Nanobody variants against a DUF1036 protein

A tryptophan on a beta strand, in the company of several tyrosines and a phenylalanine, marks this site on the target, a DUF1036 domain-containing protein from Pseudomonadota.

Target sequence: MRRFLILLATLSIVYAPNAAQAWFKFRNKTSATVWVSFLWYSPGCSDGGDWTKKGWWKLEPGQIKTVFGGDLQSVNTYYYYYAESSDGTKWSGPFNICVPPSAYEWCINTCCSPTCRTVGFREKYIGSYNNYTVNLVK

Starting nanobody: QVQLQESGGGLVQPGGSLRLSCAASGFTFSDDGMSWVRQAPGEGREWVSSINHNGGRSYYADSVKGRFTIARDNVKNTLYLLMDSLKSDDTAVYYCARTTFADYERSWGQGTQVTVSS

Every structure and binding effect here is computed, not measured. Residues are numbered sequentially along each chain, not by an antibody scheme. Each variant carries an edit to the nanobody and is compared with the parent sequence, the best design up to that point.

1. What does R57V do in CDR2? It is predicted to be neutral, and the parent sequence stays. Valine rests against the target's Ser74 as arginine does, suggesting that this contact needs neither length nor charge.

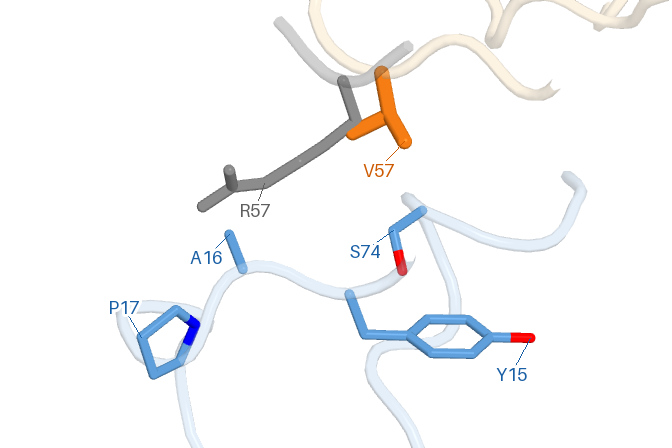
R57V, with the old side chain in gray, the new one in orange, and target residues including Ser74 in blue. In every panel, a dashed line is a polar contact in that particular model; some don't hold up in repeat predictions, and the text doesn't count them.

2. How does R98Y fare at the base of CDR3? Computed binding goes down sharply, and the edit is dropped. Arg98 only grazes the target's Tyr78, and the tyrosine variant cannot be placed reliably on the target. The contacts offer no explanation, though arginine may support the loop's shape.

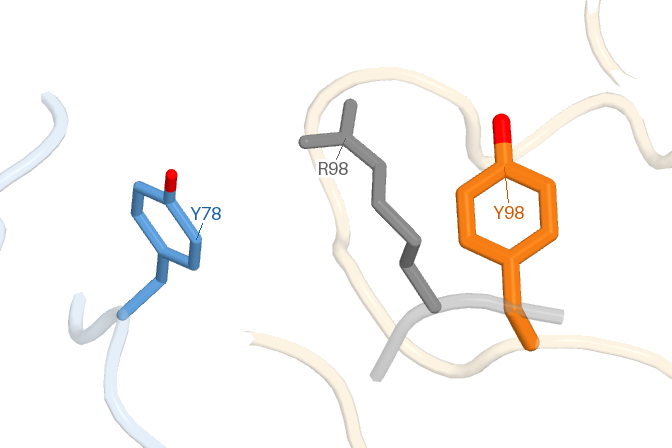
R98Y with the target's Tyr78.

3. What happens when Y104F removes a hydroxyl from CDR3? Predicted binding holds level, so tyrosine stays. Phenylalanine still lies against the target's Tyr41, Asp50 and Trp51, and the lost hydrogen bond to Tyr41 appears dispensable.

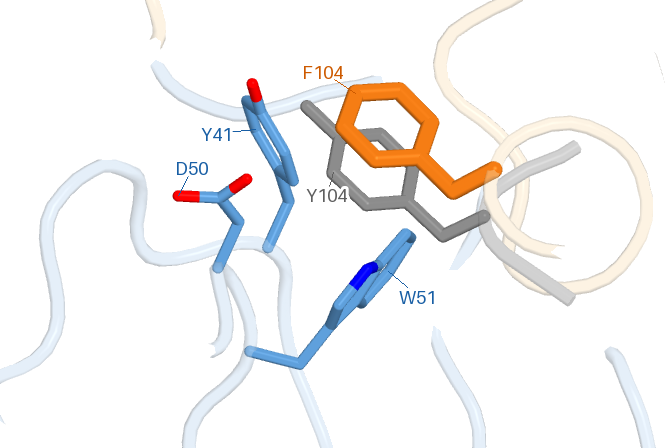
Y104F with target residues Tyr41, Asp50 and Trp51.

4. Does T99V, also in CDR3, make a difference? It is predicted to improve binding and enters the parent sequence. With a methyl in place of the hydroxyl, the residue keeps contact with the target's Tyr41 and Asn76 and adds Val75, though its backbone hydrogen bond to Asn76 is absent. The binder's Ser50 also reaches Val75, while its Tyr104 meets the target's Ile108 and hydrogen-bonds to Asn109. The gain may come from this wider settling of the interface.

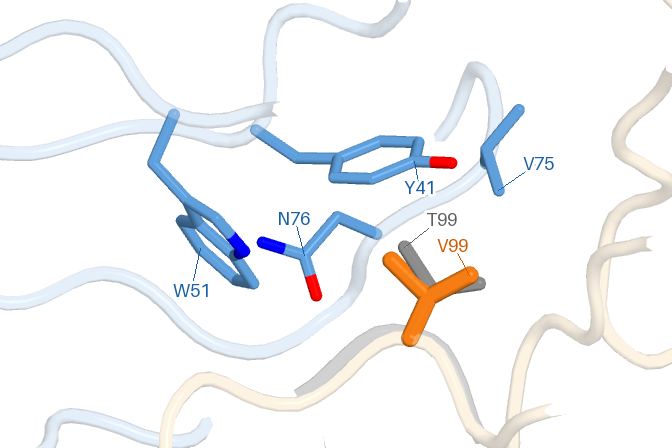
T99V with target residues Tyr41, Trp51, Val75 and Asn76.

5. What comes of adding a charge to CDR1 with S35D? The variant comes out far behind in the prediction and is set aside. Aspartate hydrogen-bonds to the target's Tyr41, which serine only brushes, but the binder's Asp32 and Tyr104 lose their hydrogen bonds to Tyr78 and Asn109, respectively. Burying a carboxylate probably costs more than the new bond repays.

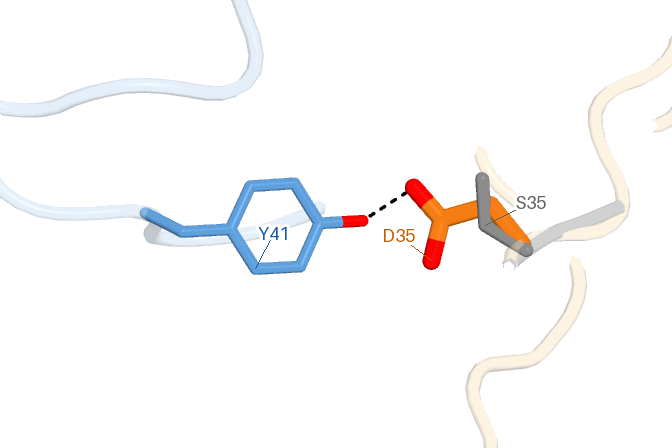
S35D with the target's Tyr41.

6. How does the middle of CDR3 respond to F101L? Computed binding goes up, and leucine is carried forward. It keeps phenylalanine's contacts with the target's Leu39, Trp51, Tyr80 and Phe95, along with the backbone hydrogen bond to Tyr80, but no longer reaches Ile97 or Ile108. Contacts with the target's Val75 also go, as does a salt bridge from the binder's Arg57 to Asp71. Despite these losses, the smaller side chain may sit more comfortably in this hydrophobic pocket.

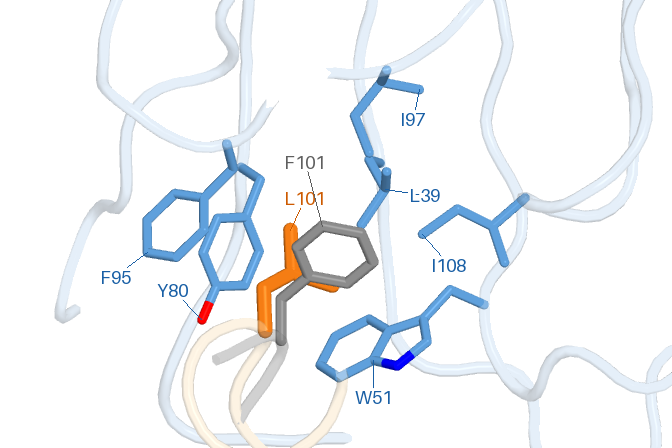
F101L with target residues Leu39, Trp51, Tyr80, Phe95, Ile97 and Ile108.

7. What is the effect of N52Y in CDR2? It is predicted to impair binding and is not kept. Asparagine hydrogen-bonds to the backbone of the target's Gln73, whereas tyrosine simply leans on Gln73 and Asn76. The binder's Arg57 also parts from Ser74, so the ring may be both removing a polar link and nudging the loop.

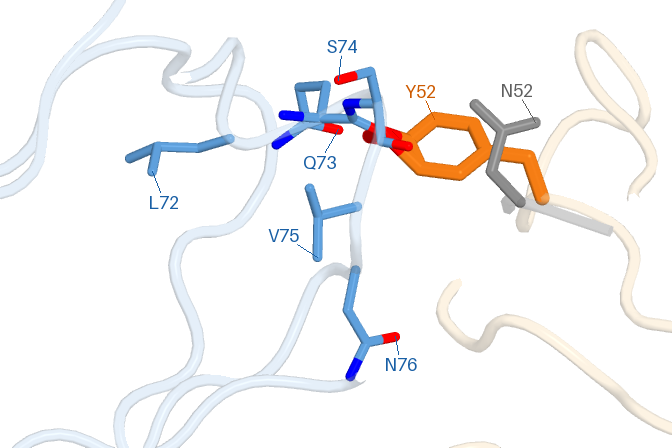
N52Y with the target stretch from Leu72 to Asn76.

8. Where does L101W land? It is predicted to be strongly deleterious, so leucine remains. Tryptophan retains the backbone hydrogen bond and the contacts with the target's Trp51, Tyr80 and Phe95, but exchanges Leu39 for Ile108. The indole is plausibly too bulky to seat as leucine does.

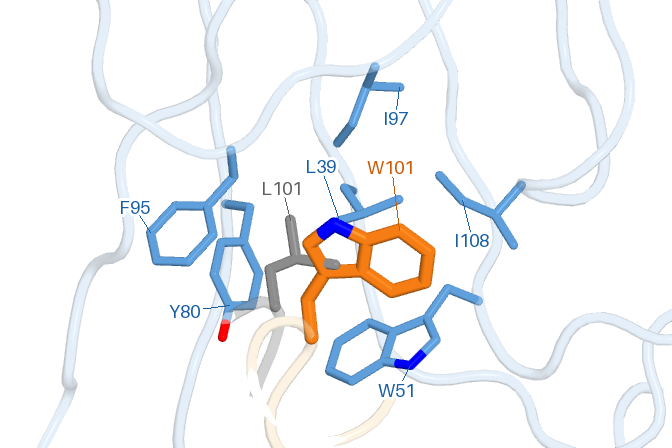
L101W with target residues including Leu39, Trp51, Tyr80, Phe95 and Ile108.

9. What about T100Y, next door in CDR3? This variant comes out behind in the prediction, leaving the parent sequence unchanged. Tyrosine keeps threonine's contact with the target's Tyr78 and adds packing and a hydrogen bond with Glu123. Contacts with the target's Asp71 and Val75 return, but the binder's Asp32 no longer rests on Tyr78, perhaps a sign of crowding.

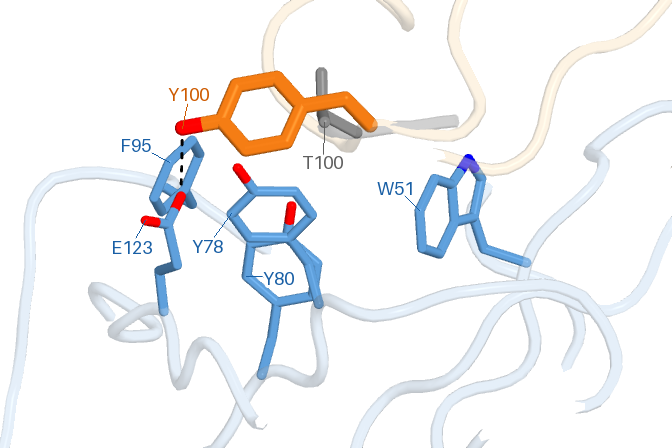
T100Y with target residues including Tyr78 and Glu123.

10. And T100W at the same position? Computed binding goes down, and threonine stays. Tryptophan likewise lies against the target's Tyr78 and hydrogen-bonds to Glu123, while CDR2 gains contacts with the target's Asp71, Ser74 and Val75. These additions do not explain the decline, but both variants suggest that a large ring suits this position poorly.

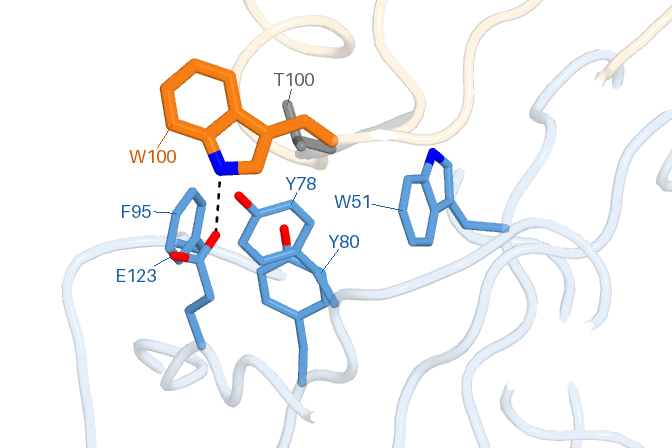
T100W with target residues including Tyr78 and Glu123.

11. How does S50L play out in CDR2? It is predicted to be deleterious and is discarded. Leucine still touches the target's Tyr41 but cannot make serine's hydrogen bond to it, and the binder's Asn52 loses its bond to the Gln73 backbone. A small polar side chain seems the better match.

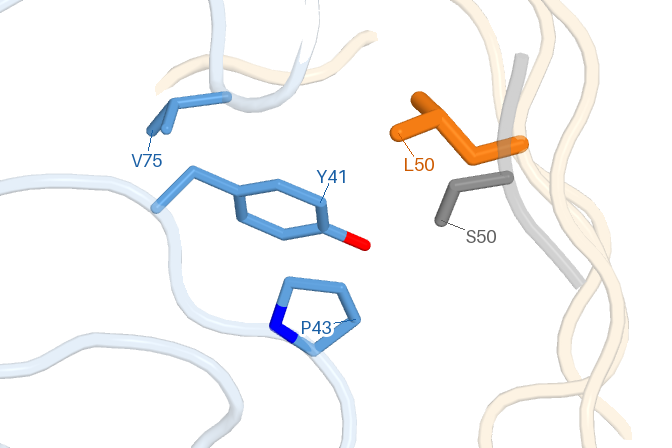
S50L with target residues Tyr41, Pro43 and Val75.

12. Does lengthening a CDR3 side chain with V99M matter? The prediction is essentially unchanged, and valine is retained. Methionine preserves contact with the target's Tyr41 and Asn76, including a backbone hydrogen bond to Asn76 that the current parent sequence also makes. It loses Trp51, and the binder's Asn52 lets go of Gln73, at no evident net cost.

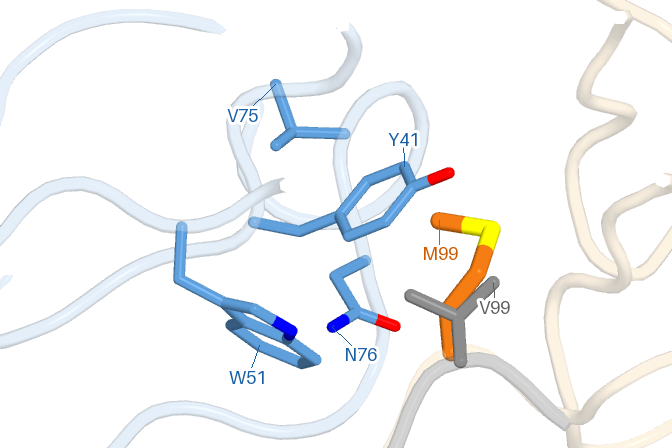
V99M with target residues Tyr41, Trp51, Val75 and Asn76.

13. What if V99N makes that position polar? The edit is predicted to be neutral and is not adopted. Asparagine keeps the target's Tyr41 and the backbone bond to Asn76, but gives up packing against Trp51 and Asn76. A new hydrogen bond from the binder's Ser35 to Tyr41 may compensate. Hydrophobicity alone therefore seems not to explain valine's advantage over threonine.

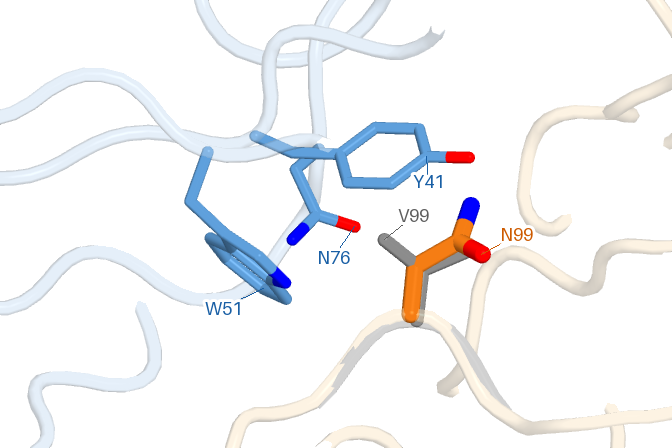
V99N with target residues Tyr41, Trp51 and Asn76.

14. How does R98K compare with the parent sequence? It comes out level in the prediction, so arginine stays. Lysine has no lasting contact with the target, where arginine skims Tyr78, and the binder's Ala102 picks up Phe95. Set beside R98Y, this suggests that a flexible, positively charged residue serves the nanobody's own structure.

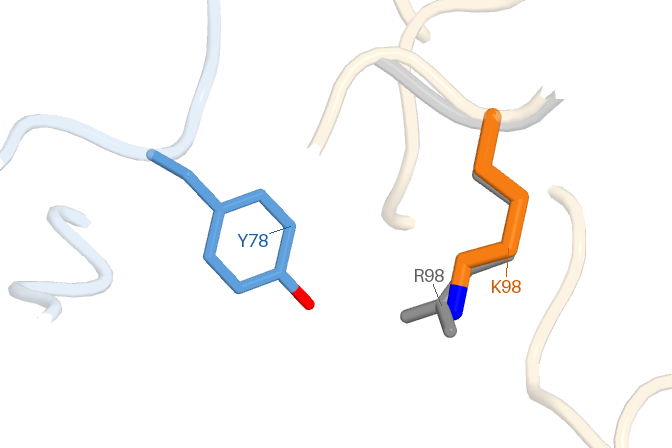
R98K with the target's Tyr78.

15. What follows when Y104T removes a ring from CDR3? Computed binding hardly moves, and the parent sequence stands. Tyrosine touches the target's Trp51 and Ile108 and hydrogen-bonds to Asn109, while threonine scarcely reaches Trp51. Those interactions apparently contribute less than the structure would suggest.

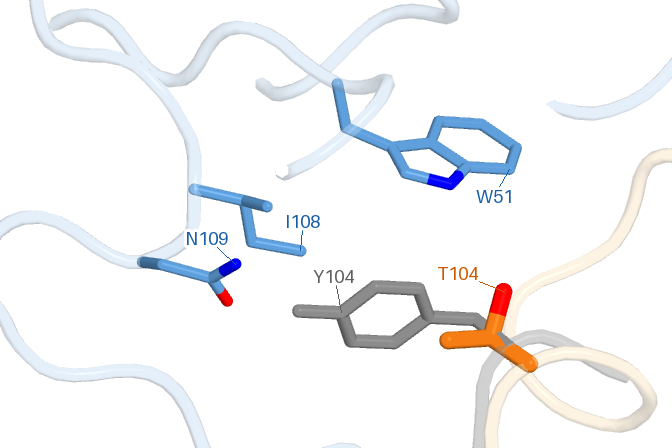
Y104T with target residues Trp51, Ile108 and Asn109.

16. What does E105F do further along CDR3? It is predicted to be beneficial and joins the parent sequence. Glutamate makes only glancing contact with the target's Phe95 and Asn96, whereas phenylalanine settles against Phe95 and Ile97. The binder's Ala102 also meets Phe95. A nonpolar ring probably covers this hydrophobic patch better than a carboxylate can.

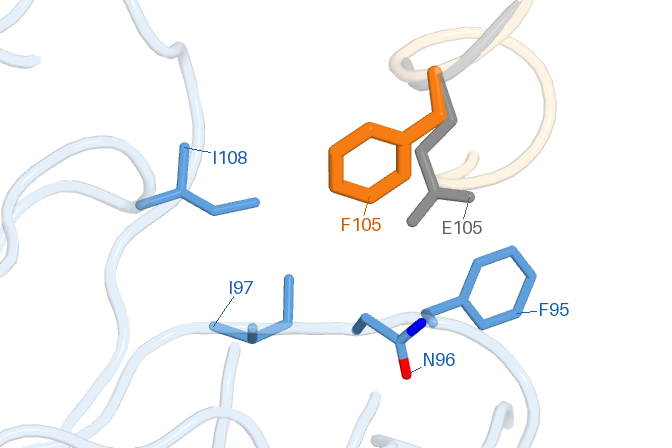
E105F, with the old binder laid onto the new pose, beside target residues Phe95, Asn96, Ile97 and Ile108.

The best design overall combines T99V, F101L and E105F. It comes out far ahead of the start in the prediction, and its interface is modelled with confidence.

Final sequence: QVQLQESGGGLVQPGGSLRLSCAASGFTFSDDGMSWVRQAPGEGREWVSSINHNGGRSYYADSVKGRFTIARDNVKNTLYLLMDSLKSDDTAVYYCARVTLADYFRSWGQGTQVTVSS

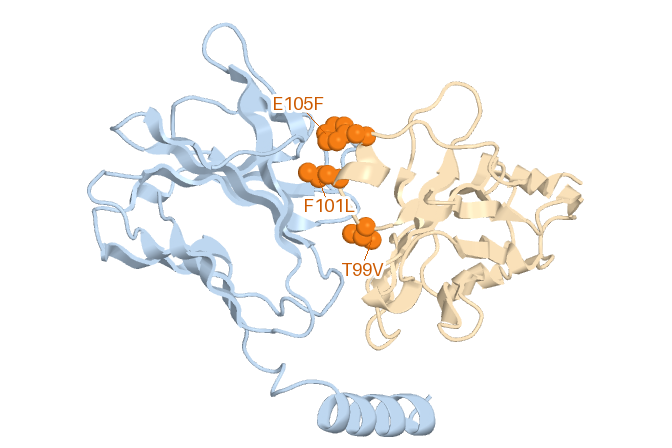
The whole final complex, with the target in pale blue, the binder in pale orange, and the side chains that differ from the start as orange spheres.

What does this target want from a binder? The predictions favor a CDR3 that covers its hydrophobic strands without crowding them. That means leucine rather than an aromatic residue at binder position 101, facing the target's Leu39, Trp51, Tyr80 and Phe95, and phenylalanine at 105, against Phe95 and Ile97. Valine suits position 99, with methionine or asparagine doing about as well, and compact threonine suits 100.

Around this core, the predictions favor small polar residues in the binder (Ser35, Ser50 and Asn52) and arginine or lysine at 98, while positions 57 and 104 tolerate the edits tried. They argue most strongly against aspartate at 35, tyrosine at 98 and tryptophan at 101, and also against leucine at 50, tyrosine at 52 and large rings at 100, even where these add contacts.